Mutating a nanobody against a Drouetiella hepatica response regulator

The target was a response regulator from Drouetiella hepatica Uher 2000/2452, or possibly one domain of it. Its binding site combined helical surface with neighboring loops.

Target sequence: MSRILVVDDFVDNLLFIKALFESEEYTVDTATSGFAAIDLVEELRPDVVLLDIFLSDMIGYTVVERIRQNPKLTETRIVLSTASSVLDESEAMASGADVFLRKPFDSDHLLVIVKKLCARNNDRQKIT

Starting nanobody (VHH): EVQLVESGGGLVQAGGSLRLSCVASGITFDNYYVAWYRQPPGNERDWVATINGDYKLYADSVKGRFTVSRDNAKNTLYLQMNSLEPEDTATYYCWDFRREIWGQGTLVTVSS

Both chains are numbered sequentially, without an antibody numbering scheme. The site comprised target residues Y61, T62, E65, S90, E91, A94 and S95 in helices, and F54, I59, S84, V86, L87 and D88 in loops. The starting nanobody met it with all three CDR loops and with framework residues Y37, W47 and W102. Every structure and outcome here came from computer prediction, not from a laboratory measurement. Each candidate was made from and compared with the reference, meaning the best design up to that point.

1. F97N was predicted to destabilize the complex severely. In the reference, this CDR3 phenylalanine rested against target F54, and with asparagine the model found no reliable binding arrangement. A short polar side chain probably could not reach far enough to cover the target's ring. The starting design remained the reference.

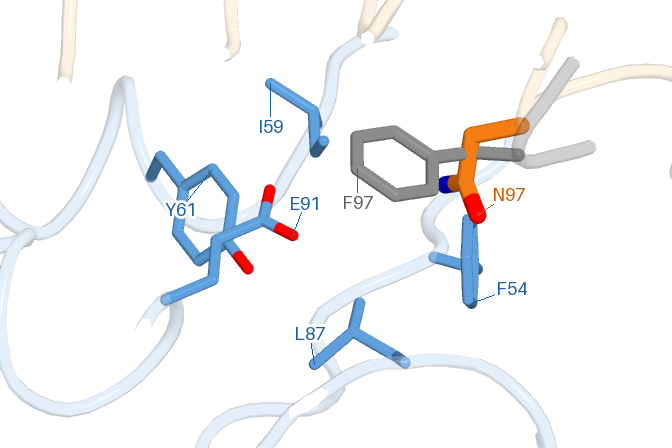
F97N is overlaid on the reference pose, with the old side chain gray, the new one orange, and target residues F54, I59, Y61, L87 and E91 blue. Only one of the repeated predictions is pictured each time, with dashes for its possible hydrogen bonds; only those that persist from model to model count as bonds in the text.

2. N52S+L57N made binding more likely, by the model. In CDR2, serine kept position 52's contact with target I59. L57 had lain against target Y61, A94 and S95, whereas N57 used its amide to hydrogen-bond to the A94 backbone. Elsewhere, nanobody Y37 gained contact with target D88, and nanobody W47 lost a hydrogen bond to target E91. The comparison did not separate the two mutations, and both entered the reference.

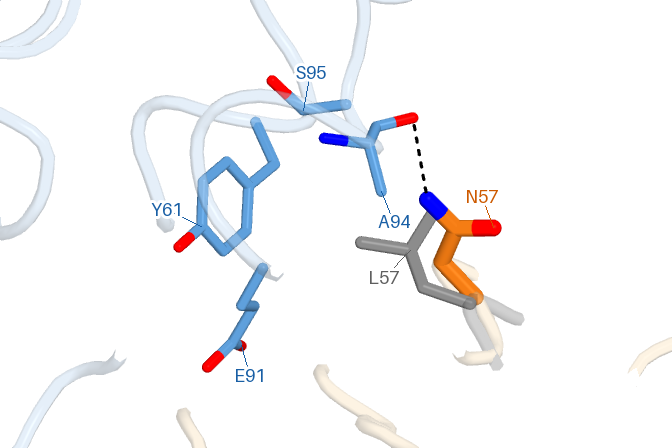
L57N is shown beside target Y61, E91, A94 and S95.

3. Y33F+Y55Q+W95V was expected to hurt badly. In the reference, CDR1 Y33 sat among target F54, I59, L87 and E91 and hydrogen-bonded to E91. CDR2 Y55 touched target Y61, and CDR3 W95 covered target V86. The candidate gave up a hydroxyl and two aromatic side chains at once and could not be placed with confidence. Any of these losses might have contributed, and none of the mutations was kept.

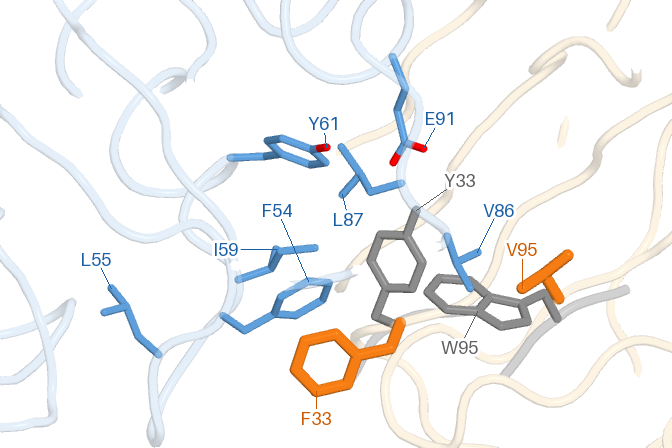
Y33F and W95V appear with target residues including F54, I59, V86 and E91.

4. V34M was predicted to stabilize the complex and was carried forward. Neither valine nor methionine at this CDR1 position made a steady contact with the target, so the contacts did not explain the gain. An indirect effect on how neighboring nanobody Y33 was held is one possibility.

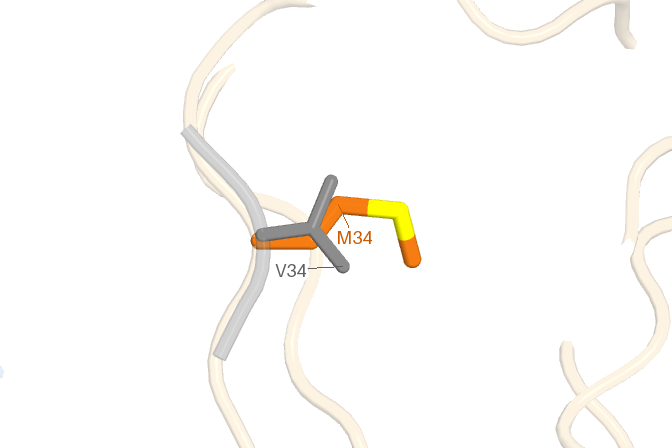
V34M is shown with no target residue near enough to draw.

5. With N57G, the nanobody was less likely to bind, by the model. Removing the side chain removed the hydrogen bond to the target's A94 backbone and left position 57 without a steady contact. Nanobody Y55 gained contact with target E65, but this apparently did not make up for losing hold of the helix. The reference kept N57.

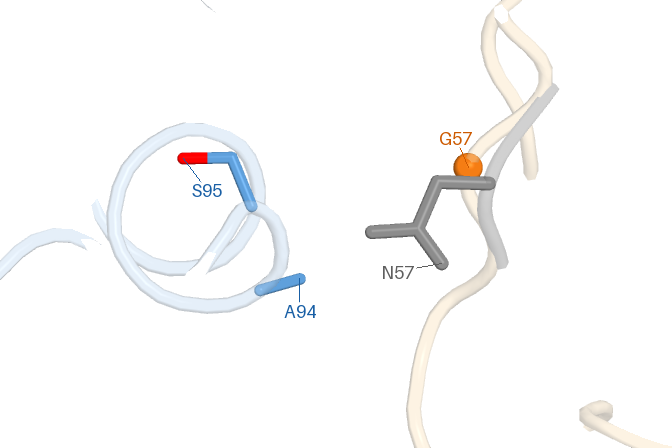
N57G is drawn next to target A94 and S95.

6. T50N+N57R was predicted to be strongly destabilizing. In CDR2, T50 had touched target E91 and hydrogen-bonded to it, a natural role for a small hydroxyl side chain facing an acid, while N57 had bonded to the target's A94 backbone. With both replaced, no dependable complex emerged. The blame could not be divided from this candidate, which was dropped.

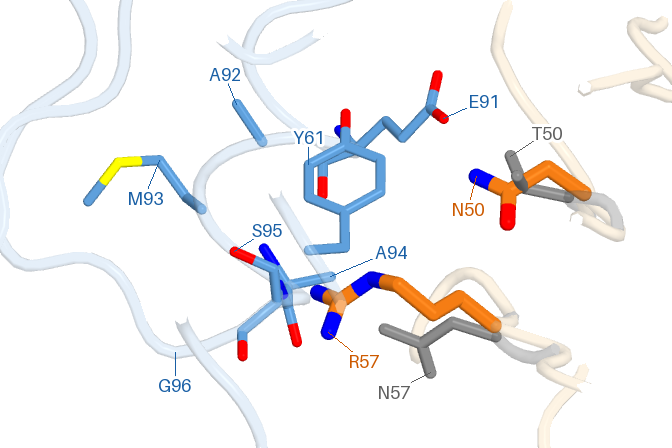
T50N+N57R is superimposed on the reference pose near target Y61, E91, A94 and S95.

7. N57R alone also made binding far less likely, by the model. The asparagine's bond to target A94 gave way to no trustworthy arrangement at all. Arginine is long and charged, and it probably fitted poorly so close to the target helix. It was enough to account for the previous result, leaving the effect of T50N unknown. The reference was unchanged.

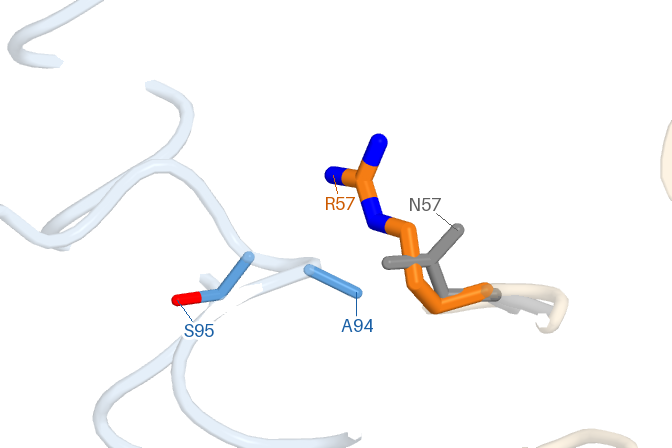
N57R is shown with target A94 and S95.

8. N57Y+W95L was expected to hurt greatly and was discarded. It put a bulky ring where asparagine had bonded to target A94, and it shrank the tryptophan lying against target V86. The model could not settle the nanobody on the target. Crowding at position 57, reduced hydrophobic coverage at position 95, or both could have been responsible.

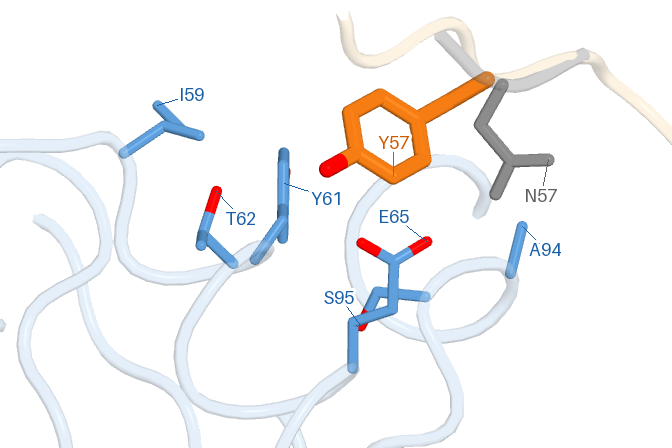
N57Y is laid onto the reference pose among target residues including Y61, E65, A94 and S95.

9. D30G+F97E+R99N was expected to help, and it became the reference. E97 preserved the contact with target F54 and added a hydrogen bond to target S84. Glutamate is longer than the asparagine tried earlier, which may have let its carbon chain meet the ring while its carboxylate reached the serine. Positions 30 in CDR1 and 99 in CDR3 had no steady target contact before or after. Elsewhere, nanobody Y33, Y37 and Y55 gained contacts with target L87, V86 and E65, respectively. Nanobody Y32 lost its contact with target F54 and its bond to the target's L55 backbone, and nanobody D46 no longer sat near the like charge of target D88. With so much shifting, no single mutation could take the credit.

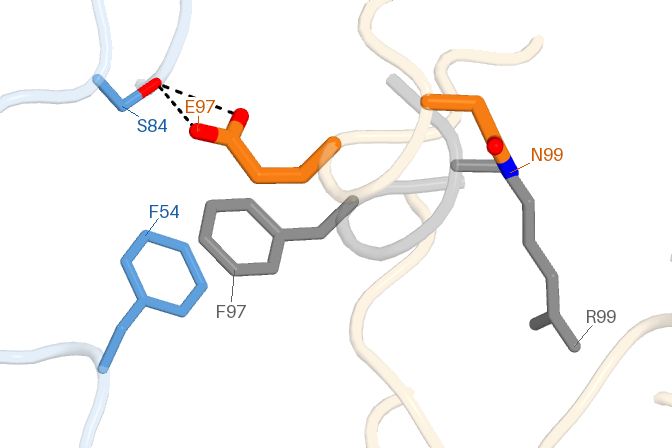
F97E and R99N appear with target F54 and S84.

10. Y32F+K56T left predicted binding essentially unchanged. Neither CDR1 position 32 nor CDR2 position 56 engaged the target steadily in either design. That was consistent with a hydroxyl and a positive charge being dispensable there. The reference stayed as it was.

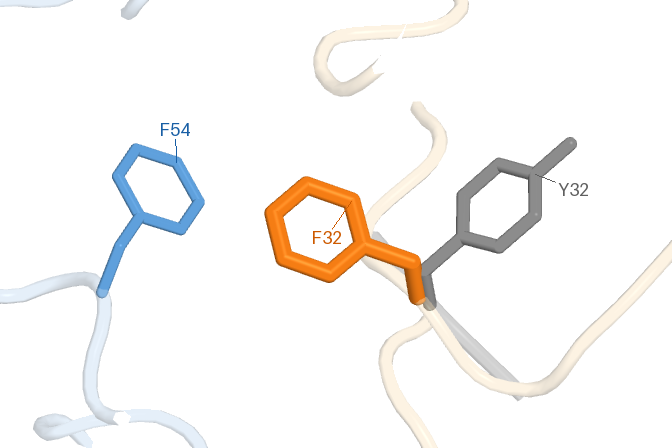
Y32F is drawn with target F54.

11. Y33W+Y55D was predicted to destabilize the complex greatly and was rejected. Tryptophan put a larger ring where Y33 had fitted among target F54, I59 and L87, and it lacked the hydroxyl for bonding to target E91. Y55 had by then spread across target I59, Y61 and E65, so aspartate removed an aromatic surface and may have been repelled by E65. The candidate yielded no credible structure of the complex in which to check either idea.

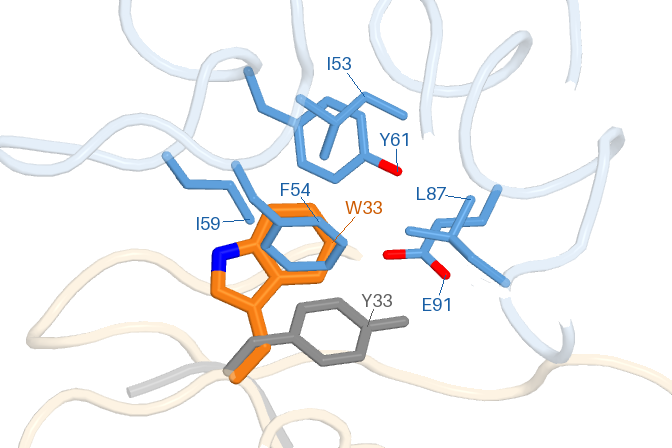
Y33W is overlaid on the reference pose with target I53, F54, I59, Y61, L87 and E91.

12. F29L+Y32F raised the modelled likelihood of binding, and both mutations joined the reference. Neither CDR1 position held a steady target contact before or after, so the contacts offered no explanation. Y32F had made little difference alongside K56T, which hinted at a role for F29L, perhaps in shaping the loop, but F29L was never tried alone.

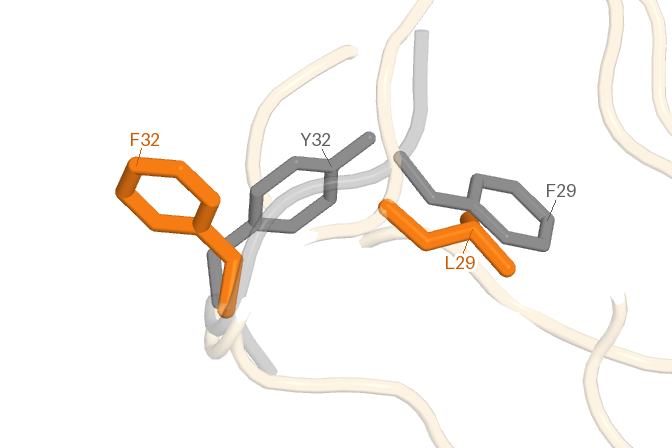
F29L+Y32F is shown with no target residue close enough to include.

13. Y33N+T50R was much less likely to bind, by the model. R50 formed a salt bridge with target E91 in place of threonine's hydrogen bond and also touched target I59. N33, however, retained only target F54, losing tyrosine's contacts with I59, L87 and E91. Nanobody Y37 also lost its bonds to the backbone of target V86 and D88, along with its packing against D88. The new charge pair apparently could not offset this wider disruption, and the candidate was set aside.

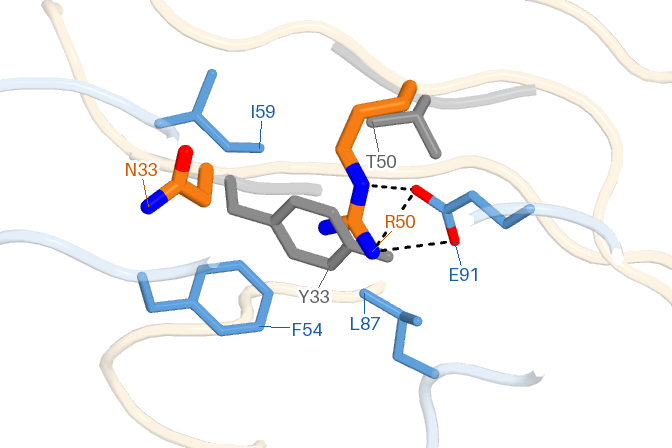
Y33N+T50R is shown among target F54, I59, L87 and E91.

14. For S52P+Y55F+E97D, the prediction was a large loss of complex stability. In the reference, S52 touched target I59, Y55 lay across I59, Y61 and E65, and E97 reached F54 and S84. Proline may have distorted CDR2, phenylalanine lacked a hydroxyl, and the shorter aspartate may have fallen short of its partners. The candidate's placement was too uncertain to tell these apart, and the reference stood.

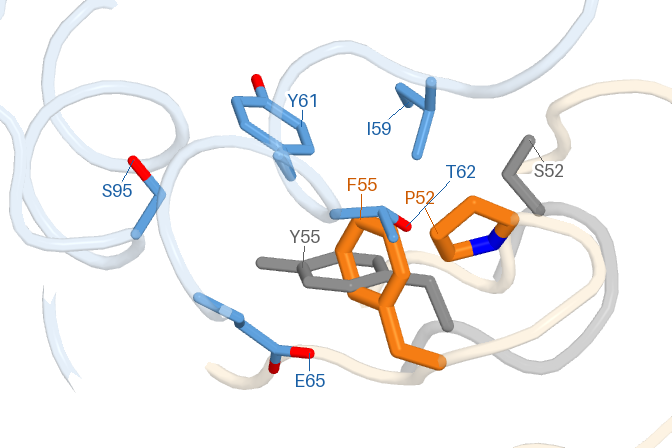
S52P and Y55F are superimposed on the reference pose near target I59, Y61, T62, E65 and S95.

15. N57L, a return to the starting residue, was expected neither to help nor to hurt. Leucine exchanged the hydrogen bond to target A94 for close contact with target Y61, E91, A94 and S95. A medium-sized side chain thus seemed to serve here through either bonding or packing. This suggested that N52S may have mattered in candidate 2, although the surrounding sequence had since changed. N57 was retained.

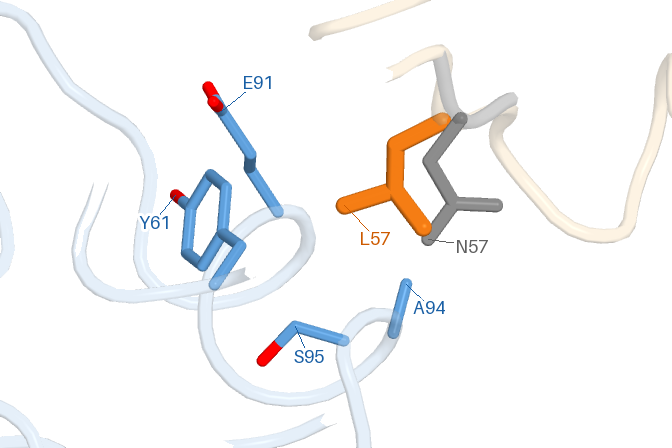
N57L appears beside target Y61, E91, A94 and S95.

16. Y33F on its own was predicted to destabilize the complex sharply. Phenylalanine kept the ring that had nestled among target F54, I59 and L87 and removed only the hydroxyl, yet the model could no longer position the nanobody reliably. The hydrogen bond to target E91 was therefore probably central to the interface. This mutation could also have sufficed to spoil candidate 3. The reference kept Y33.

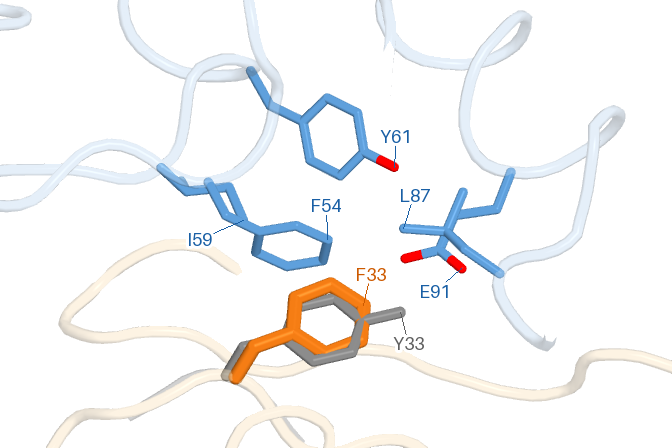
Y33F is drawn with target F54, I59, Y61, L87 and E91.

17. T50I+S52G was expected to do substantial harm and was not adopted. Isoleucine could not supply threonine's hydrogen bond to target E91, and glycine removed the side chain next to target I59 while possibly loosening CDR2. No convincing complex was obtained. Leaving the target's acid against a nonpolar group was a plausible cause, but neither mutation was isolated.

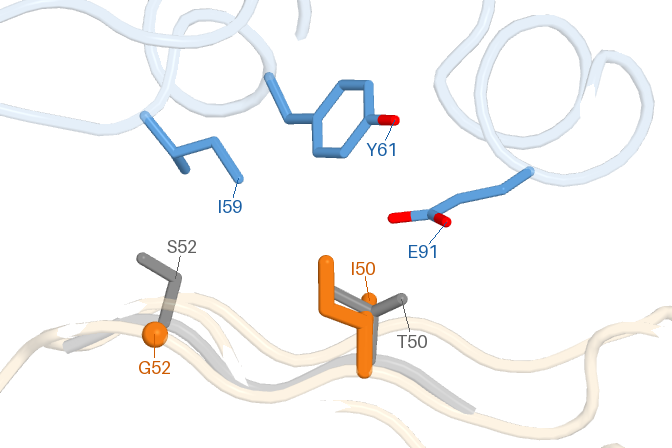
T50I+S52G is laid onto the reference pose with target I59, Y61 and E91.

The best design overall was candidate 12, which carried F29L+D30G+Y32F+V34M+N52S+L57N+F97E+R99N relative to the start. By the model, it was far more likely to bind than the starting nanobody, and its interface was predicted with confidence.

Final sequence: EVQLVESGGGLVQAGGSLRLSCVASGITLGNFYMAWYRQPPGNERDWVATISGDYKNYADSVKGRFTVSRDNAKNTLYLQMNSLEPEDTATYYCWDERNEIWGQGTLVTVSS

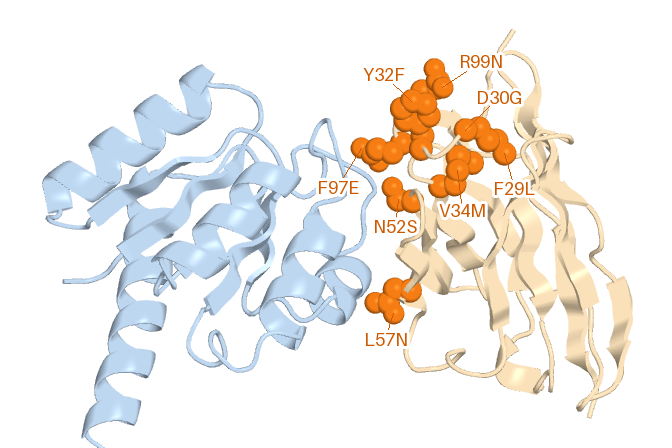
The whole final complex is shown with the target pale blue, the nanobody pale orange, and side chains that differ from the start as orange spheres.

Against this target, the predictions favored a binder that gave target E91 hydrogen-bond partners while covering the hydrophobic residues around it. Tyrosine at nanobody position 33 was the clearest preference, since it did both jobs. Nanobody T50 supplied another bond to E91, though it was only ever replaced alongside other mutations. Position 57 favored a medium-sized asparagine or leucine against target A94. Position 97 accepted side chains long enough to reach target F54, with glutamate also bonding to S84.

The best model also kept a small serine at position 52 beside target I59, and tyrosine at 55 across target I59, Y61 and E65. Nanobody Y37, W47, W95 and W102 lined the target from V86 to A94, although none was tested alone. Some predicted gains came from CDR1 positions with no steady target contact, so such positions deserve attention too. The predictions argued against removing the hydroxyl of nanobody Y33, placing glycine or arginine at 57, putting asparagine at 97, or trading the hydrogen-bond network around target E91 for a salt bridge.